# A nanobody against an Aeromonas helix-turn-helix protein

Let's begin with a phenylalanine. It projected from a helix of our target, a helix-turn-helix domain-containing protein from Aeromonas, and the starting nanobody gathered around its ring.

The target sequence: MKEETTMSDEEIYFPNEVIWLQFEQGLSLLAAWRGNRGLSQAELADRLGISLGELVVMEQPDYQLTRQQLALLAEALNIQHEHLTD

The starting nanobody: QVQLQESGGGLVQPGGSLRLSCAASGFTLNNAPSSWVRQAPGEGREWVSYISGSGSYKYYADSVKGRFTIARDNVKNTLYLLMDSLKSDDTAVYYCARLEPVRTSSGSYRNSTVWGQGTQVTVSS

Co-folded model of the target and the binder:
Amino acid sequence: MKEETTMSDEEIYFPNEVIWLQFEQGLSLLAAWRGNRGLSQAELADRLGISLGELVVMEQPDYQLTRQQLALLAEALNIQHEHLTD
Amino acid sequence: QVQLQESGGGLVQPGGSLRLSCAASGFTLNNAPSSWVRQAPGEGREWVSYISGSGSYKYYADSVKGRFTIARDNVKNTLYLLMDSLKSDDTAVYYCARLEPVRTSSGSYRNSTVWGQGTQVTVSS
């Protein structure tokens, strides 16, 4: 949550790590962002209020995130909705 | 299986422009996340640009921001890199890459990366 949400001049950038986690390790975009943020699946599932099993399904490359899921994930990962739209 | 072929490289003077193309053949899913990567002799790979599956997000390395543009034509299944204001430091082999979901032996999915064979760009006065 919030270790540092200094949003006054913040830019949510797309880190190079998120790109290479997808291309080098085969992760879905969601899984790559979670890895970049240093969260385990259990930690992210807890932030979202869902089960670990639900998050594992959401992290499959072919899973289509709902609008509600995108909003919750953007907040939990401190990113923009567009960073997860695939 | 998807195959990727780059074209459009060549020799160009500093300040010049090139358009690289990456044509996909074979059966593919539309709108796959895609990247351009370059490698100069004796150096590691550099991620130059990326476009998300939907195209809603694009990334550029700091070294190329404002000079390079990534674009995709889904009708032609072709990825482009428009390069303007080229410098000698841009000399490299440029590769395109595309993510394709594949089923694992356990039945789940993971991304598999397909790479092109590369096209040489040389910027020399």
């Amino acid at each position: 949550m919030k270790e540092e949400t200094t949003m006054s001049d913040e830019e949510i950038y797309f880190p190079n790590e998120v790109i290479w986690l997808q291309f080098e390790q085969g992760l879905s975009l969601l899984a790559a962002w979670r890895g970049n943020r240093g969260l385990s699946q259990a930690e992210l599932a807890d932030r979202l209020g869902i089960s670990l099993g639900e998050l594992v399904v959401m992290e499959q490359p072919d899973y289509q995130l709902t609008r509600q899921q995108l909003a919750l994930l953007a907040e939990a990962l401190n990113i923009q909705h567009e960073h997860l739209t695939d | 299986q998807v195959q990727l072929q780059e074209s459009g490289g060549g020799l160009v003077q500093p300040g010049g422009s090139l358009r690289l193309s990456c044509a996909a053949s074979g059966f593919t899913l539309n709108n796959a996340p895609s990247s351009w990567v370059r490698q100069a002799p004796g150096e590691g790979r550099e991620w130059v640009s990326y476009i998300s599956g939907s195209g809603s997000y694009k990334y550029y390395a700091d070294s190329v921001k404002g000079r390079f543009t990534i674009a995709r034509d889904n009708v032609k299944n072709t990825l482009y890199l428009l390069m303007d204001s080229l410098k000698s430091d841009d000399t490299a082999v440029y590769y395109c890459a595309r993510l394709e979901p594949v089923r694992t032996s356990s039945g789940s999915y993971r991304n598999s990366t397909v790479w092109g064979q590369g096209t040489q760009v040389t910027v020399s006065s």

All structures and outcomes here were model predictions, so experiments might tell a different story. Numbering runs sequentially along each chain, without an antibody scheme.

That ring was target Phe23, surrounded by the binder's Ser35, Trp47, Tyr50, Ala97 and Leu99. Nearby, CDR2 reached target Phe14, Thr85 and Asp86, while CDR3 reached target Gly26, Pro61 and Asp62. Each design was made from the best so far, which I'll call the parent.

## Gly53 to Lys, Ser56 to Asp, Ser108 to Gly and Tyr109 to Thr

This variant was predicted to bind on par with the parent, which stayed. In CDR2, Lys53 kept the backbone hydrogen bond to target Asp86, while Asp56 lost serine's bond to target Thr85. In CDR3, Thr109 gained a hydrogen bond to target Asp62 but left Gln60 and Pro61, and position 108 remained peripheral. Gains and losses may have cancelled.

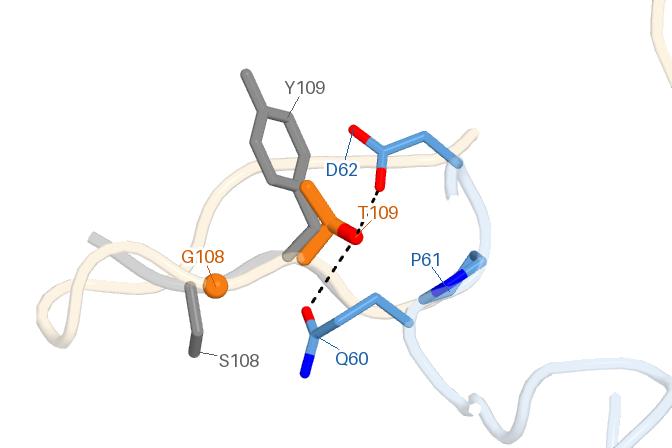
Tyr109 to Thr and Ser108 to Gly, with old side chains gray, new ones orange, and target Gln60, Pro61 and Asp62 blue. Only one of the repeated predictions is pictured each time, with dashes for its possible hydrogen bonds; some don't hold up in repeat predictions, and the text doesn't count them.

## Tyr109 to Thr

For predicted binding, this mutation alone was neutral, and it was set aside. Threonine preserved tyrosine's packing against target Pro61 and Asp62 and hydrogen-bonded to Asp62, but the backbone bond to target Gln60 disappeared. That looked like an even trade.

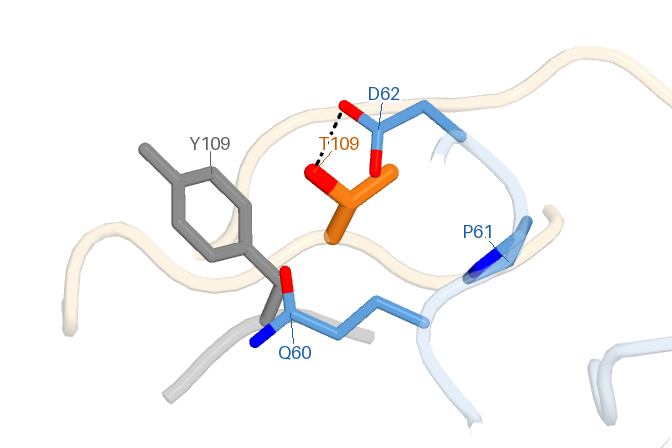
Tyr109 to Thr beside target Gln60, Pro61 and Asp62.

## Pro101 to Val

Relative to the parent, this CDR3 mutation was predicted to favor complex formation. Proline had only grazed target Pro61, whereas valine settled against it. A branched hydrocarbon plausibly suited that nonpolar ring, and removing proline may also have relaxed the loop. The Val101 design became the parent.

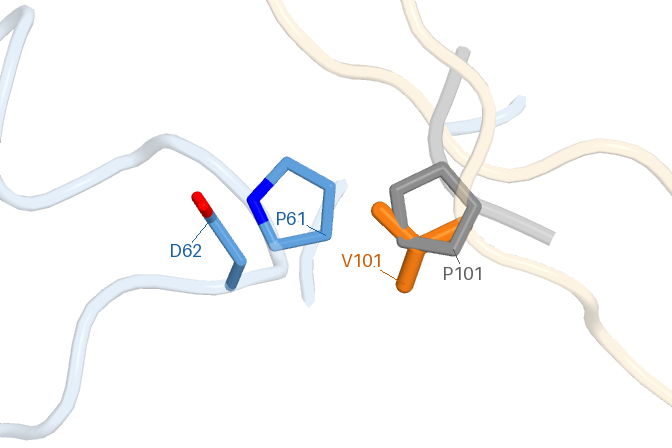
Pro101 to Val beside target Pro61 and Asp62.

## Ser52 to Thr, Leu99 to Ala, Ser108 to Gly and Tyr109 to Thr

This variant was expected to bind about as well as the parent. Thr109 hydrogen-bonded to target Asp62 but lost Pro61. Also in CDR3, Ala99 still met target Phe23 but no longer reached Gln22, while positions 52 and 108 stayed marginal. Lost packing may have offset the new bond, and nothing was carried forward.

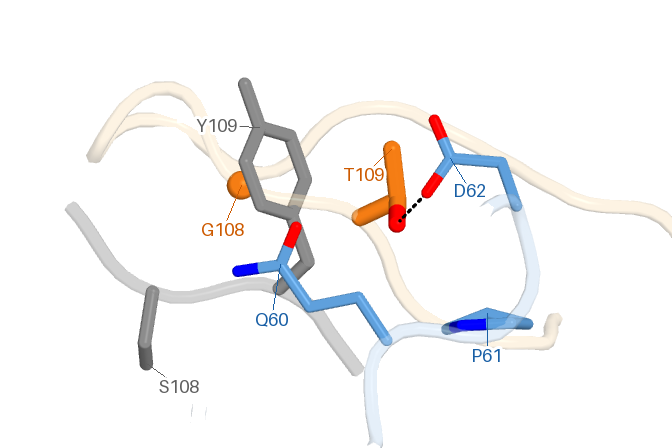
Tyr109 to Thr and Ser108 to Gly near target Gln60, Pro61 and Asp62.

## Ser34 to Leu

For modelled binding, this CDR1 mutation was severely detrimental. Serine and leucine both merely brushed target Phe23, so the contacts did not explain the drop. Perhaps the extra bulk disturbed the nanobody's own packing beside Ser35. The parent kept serine.

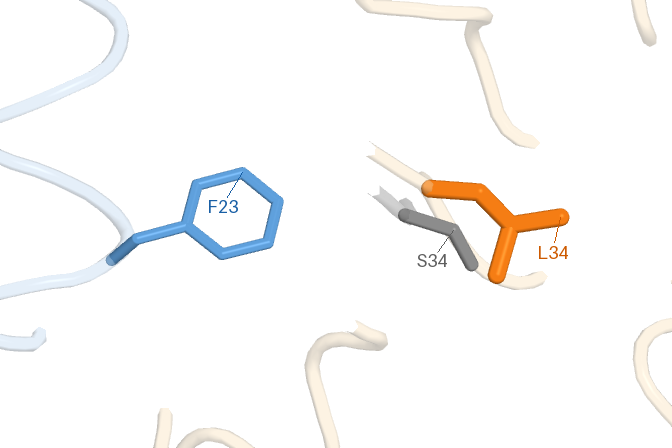
Ser34 to Leu near target Phe23.

## Ser52 to Tyr

In the model, this CDR2 mutation seemed to leave complex formation unaffected. Where serine had made little contact, tyrosine lay against target Phe14, Leu29 and Asp86 and hydrogen-bonded to the backbones of Glu82 and His83. Meanwhile, binder Tyr57 lost target His83. Notice that a busier interface brought no clear gain, and the parent stayed.

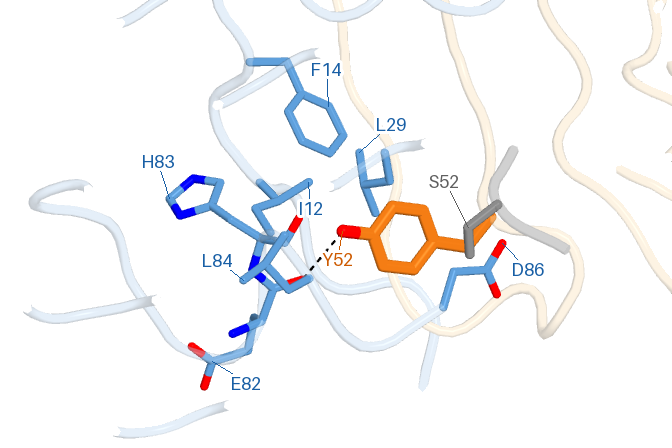
Ser52 to Tyr among target Phe14, Leu29, Glu82, His83 and Asp86.

## Tyr59 to Met

This CDR2 variant was predicted to bind more weakly than the parent and was dropped. Methionine kept tyrosine's contacts with target Phe14 and Ile19 and added Tyr13, but the binder's framework Trp47 lost target Phe23 and Glu24. The rigid ring may have seated this whole face better than a flexible chain could.

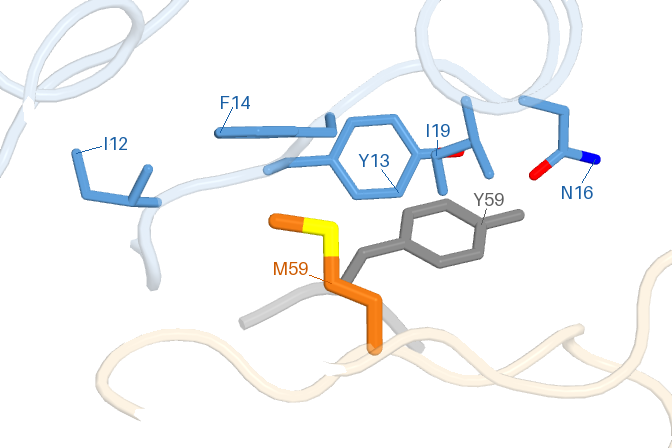
Tyr59 to Met near target Tyr13, Phe14, Asn16 and Ile19.

## Lys58 to Leu, Leu99 to Ile, Arg110 to His and Asn111 to Ile

For computed binding, this combination was highly detrimental, and no reliable complex emerged. In the parent, Lys58 and Arg110 had little target contact, Leu99 covered target Gln22 and Phe23, and Asn111 hydrogen-bonded to the target backbone at Gly26 and Leu27. Isoleucine could not supply asparagine's side-chain bond, a possible cause that this design did not isolate. All four were discarded.

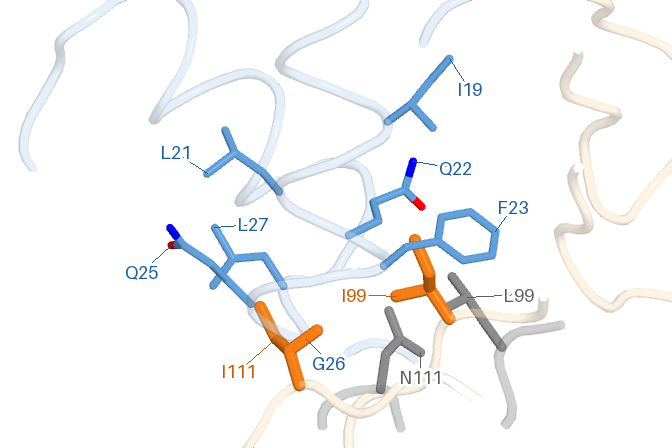
Asn111 to Ile and Leu99 to Ile, laid onto the parent's pose near target Gln22, Phe23, Gly26 and Leu27.

## Gly53 to Glu

Relative to the parent, this mutation was predicted to disfavor complex formation strongly. Glycine's backbone hydrogen bond to target Asp86 gave way to a glancing contact. Since lysine had kept that bond earlier, repulsion between carboxylates seemed a likelier cause than size. Glycine stayed.

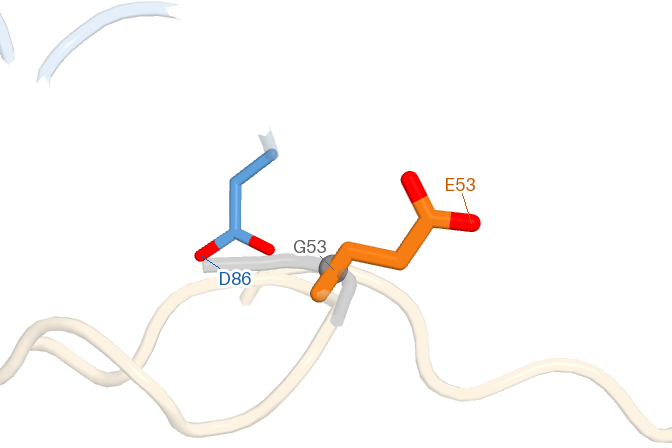
Gly53 to Glu beside target Asp86.

## Leu99 to Met

This variant was expected to bind far more weakly than the parent. Methionine still met target Gln22 and Phe23, but binder Trp47 lost target Glu24, and binder Tyr109 lost target Pro61. Alanine had been tolerated here in a combination, so the longer chain may have nudged the surfaces out of register. Leucine stayed.

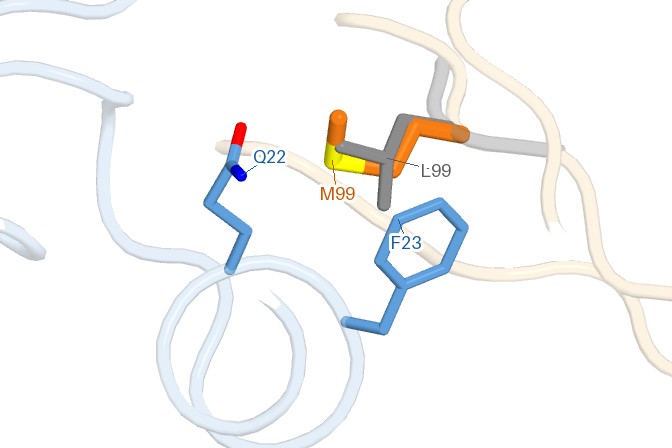
Leu99 to Met beside target Gln22 and Phe23.

## Ser34 to Asp, Ser54 to Gly, Ser56 to Asp and Leu99 to Phe

For predicted binding, this set was very harmful, and it was not kept. The nanobody docked differently, with neither new aspartate in steady contact. Phe99 exchanged leucine's packing on target Gln22 and Phe23 for a backbone bond to Asn16, and Gly54 bonded to target Asn36. Either bulk or added negative charge could have upset the original arrangement.

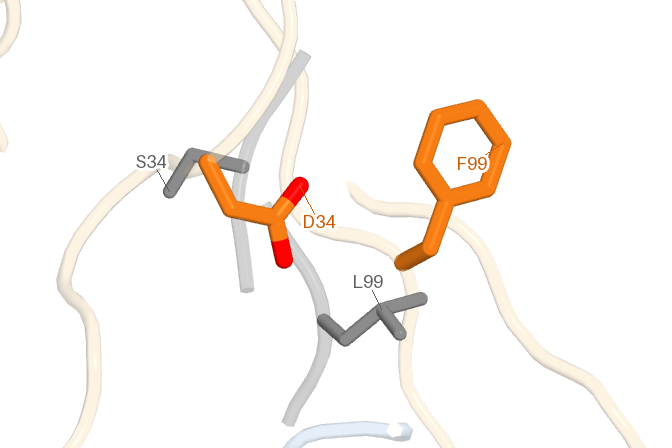
Leu99 to Phe and Ser34 to Asp, with the old binder laid onto the new pose and no target residue close enough to draw.

## Ser34 to Phe, Ser35 to Met, Tyr59 to Trp and Thr113 to Met

Together, these mutations seemed to disfavor modelled complex formation sharply, leaving no trustworthy pose. In the parent, Ser34, Ser35 and Thr113 lay around target Phe23, with Thr113 bonded to its backbone, and Tyr59 covered target Phe14 and Ile19. Every replacement was larger, so crowding was plausible, though no single culprit could be named. The parent stood.

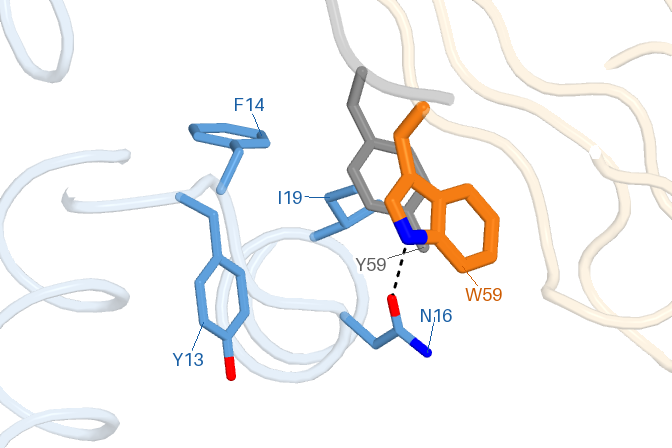
Tyr59 to Trp near target Tyr13, Phe14, Asn16 and Ile19.

## Ser35 to Arg

This CDR1 variant was predicted to bind much more weakly and was dropped. Arginine kept serine's contact with target Phe23 and even formed a salt bridge with Glu24. However, binder Trp47 lost target Trp20, Phe23 and Glu24. The charge pair apparently could not repay the loss of that broad aromatic packing.

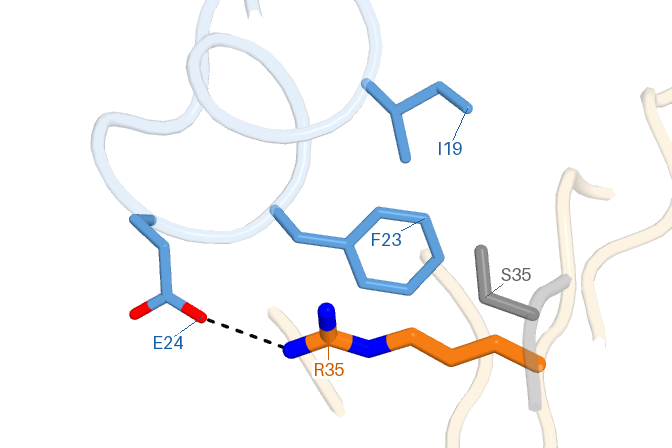
Ser35 to Arg near target Ile19, Phe23 and Glu24.

## Ser34 to Tyr

For computed binding, this mutation was detrimental, though less so than leucine at the same position. Like serine, tyrosine hardly reached target Phe23, so the contacts again offered no explanation. Serine stayed, in a spot that may have had little room to spare.

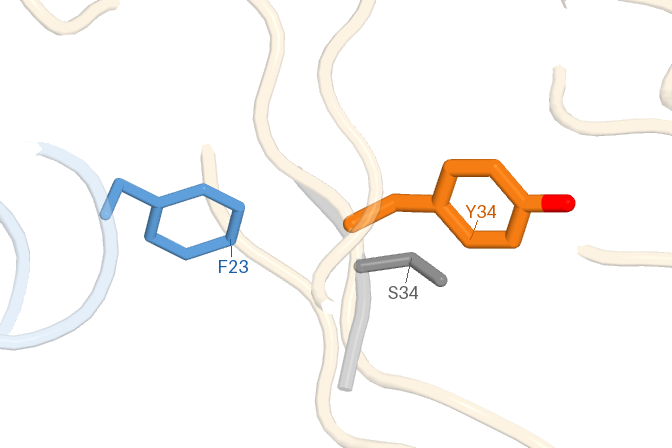
Ser34 to Tyr near target Phe23.

## Pro33 to Gln, Ser34 to Ile, Tyr57 to Asn and Thr113 to Asp

Relative to the parent, this group was predicted to hinder complex formation greatly, and no dependable pose was found. It altered two CDR1 residues at the edge of target Phe23, removed the ring that had covered target Phe14 and His83, and put a carboxylate where threonine had bonded to Phe23's backbone. Any of these might have contributed, and none was kept.

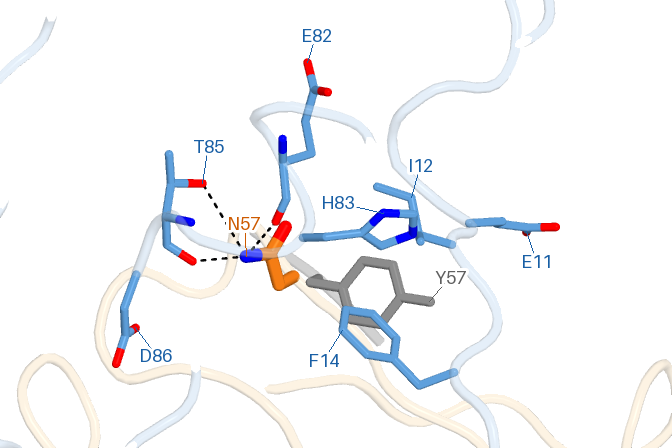
Tyr57 to Asn near target Phe14, Glu82 and His83.

## Tyr109 to Thr, with Val101 present

This variant was predicted to bind more strongly than the parent. Threonine retained the packing against target Pro61 and Asp62, and its hydroxyl added a hydrogen bond to Asp62. You'll recall that this mutation had been neutral earlier, when it also cost a bond to target Gln60. The Val101 parent already lacked that bond, which may have turned a trade into a gain. This design became the parent.

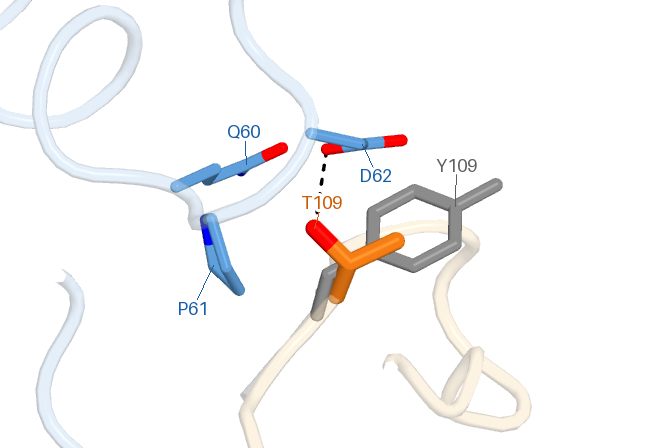
Tyr109 to Thr beside target Gln60, Pro61 and Asp62.

## Ser54 to Arg

For modelled binding, this CDR2 mutation was neutral. Serine had only skimmed target Thr85 and Asp86, whereas arginine rested against Asp86 and bonded to it through its own backbone. The charges were complementary, but no salt bridge appeared, and the parent stayed.

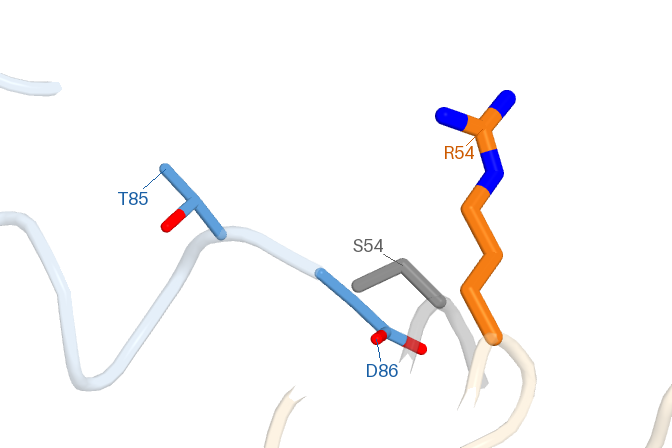
Ser54 to Arg beside target Thr85 and Asp86.

## Ser52 to Asn, Gly53 to Lys, Ser54 to Arg and Ser108 to Gly

Relative to the parent, this combination was predicted to favor complex formation, and all four mutations were kept. Replacing loosely engaged serines, Asn52 hydrogen-bonded to the backbone of target Thr85, and Arg54 to that of Asp86 while packing against both. Lys53 retained the backbone bond to target Asp86 and added packing. In CDR3, Gly108 stayed peripheral, while Arg110 gained a bond to the backbone of target Gln25. A more positive loop rich in hydrogen-bond donors plausibly suited the target's acidic end, but no single mutation could take the credit.

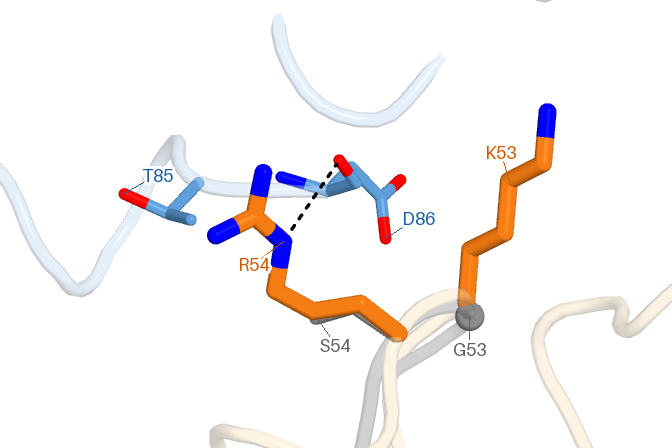
Ser54 to Arg and Gly53 to Lys beside target Thr85 and Asp86.

## What this target wanted from a binder

That design was the best overall, with predicted binding far better than the start. It carried Ser52 to Asn, Gly53 to Lys, Ser54 to Arg, Pro101 to Val, Ser108 to Gly and Tyr109 to Thr.

Its sequence: QVQLQESGGGLVQPGGSLRLSCAASGFTLNNAPSSWVRQAPGEGREWVSYINKRGSYKYYADSVKGRFTIARDNVKNTLYLLMDSLKSDDTAVYYCARLEVVRTSSGGTRNSTVWGQGTQVTVSS

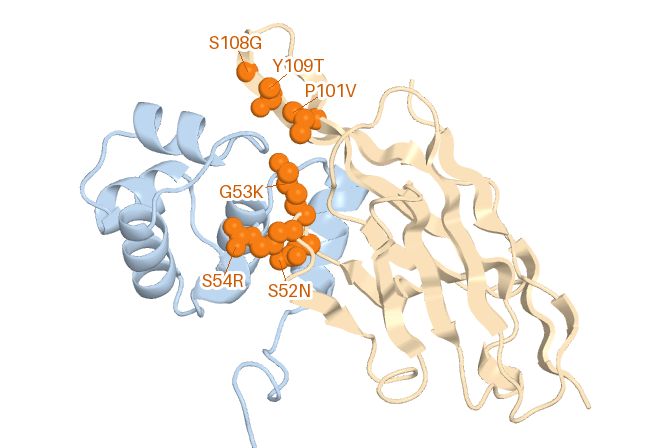
The final complex, with the target pale blue, the binder pale orange and side chains that differ from the start as orange spheres.

So what should we take away? The predictions favored preserving the binder's cradle around target Phe23: small Ser35 and Ala97, aromatic Trp47 and Tyr50, and aliphatic Leu99. Beside it, they favored keeping Tyr57 and Tyr59 against target Phe14, and polar Asn111 and Thr113 bonded to the target backbone.

The predicted gains came at the edges. Target Pro61 and Asp62 were best matched by a compact hydrophobic residue at binder position 101 together with a small hydroxyl-bearing one at 109. Target Thr85 and Asp86 were best matched by polar and basic residues at binder positions 52 to 54, taken as a group.

The predictions argued against bulk at binder positions 34 and 35, an acid at 53, and methionine at 59 or 99. They also disfavored new contacts, even a salt bridge, that came at the expense of Trp47's packing against the target helix.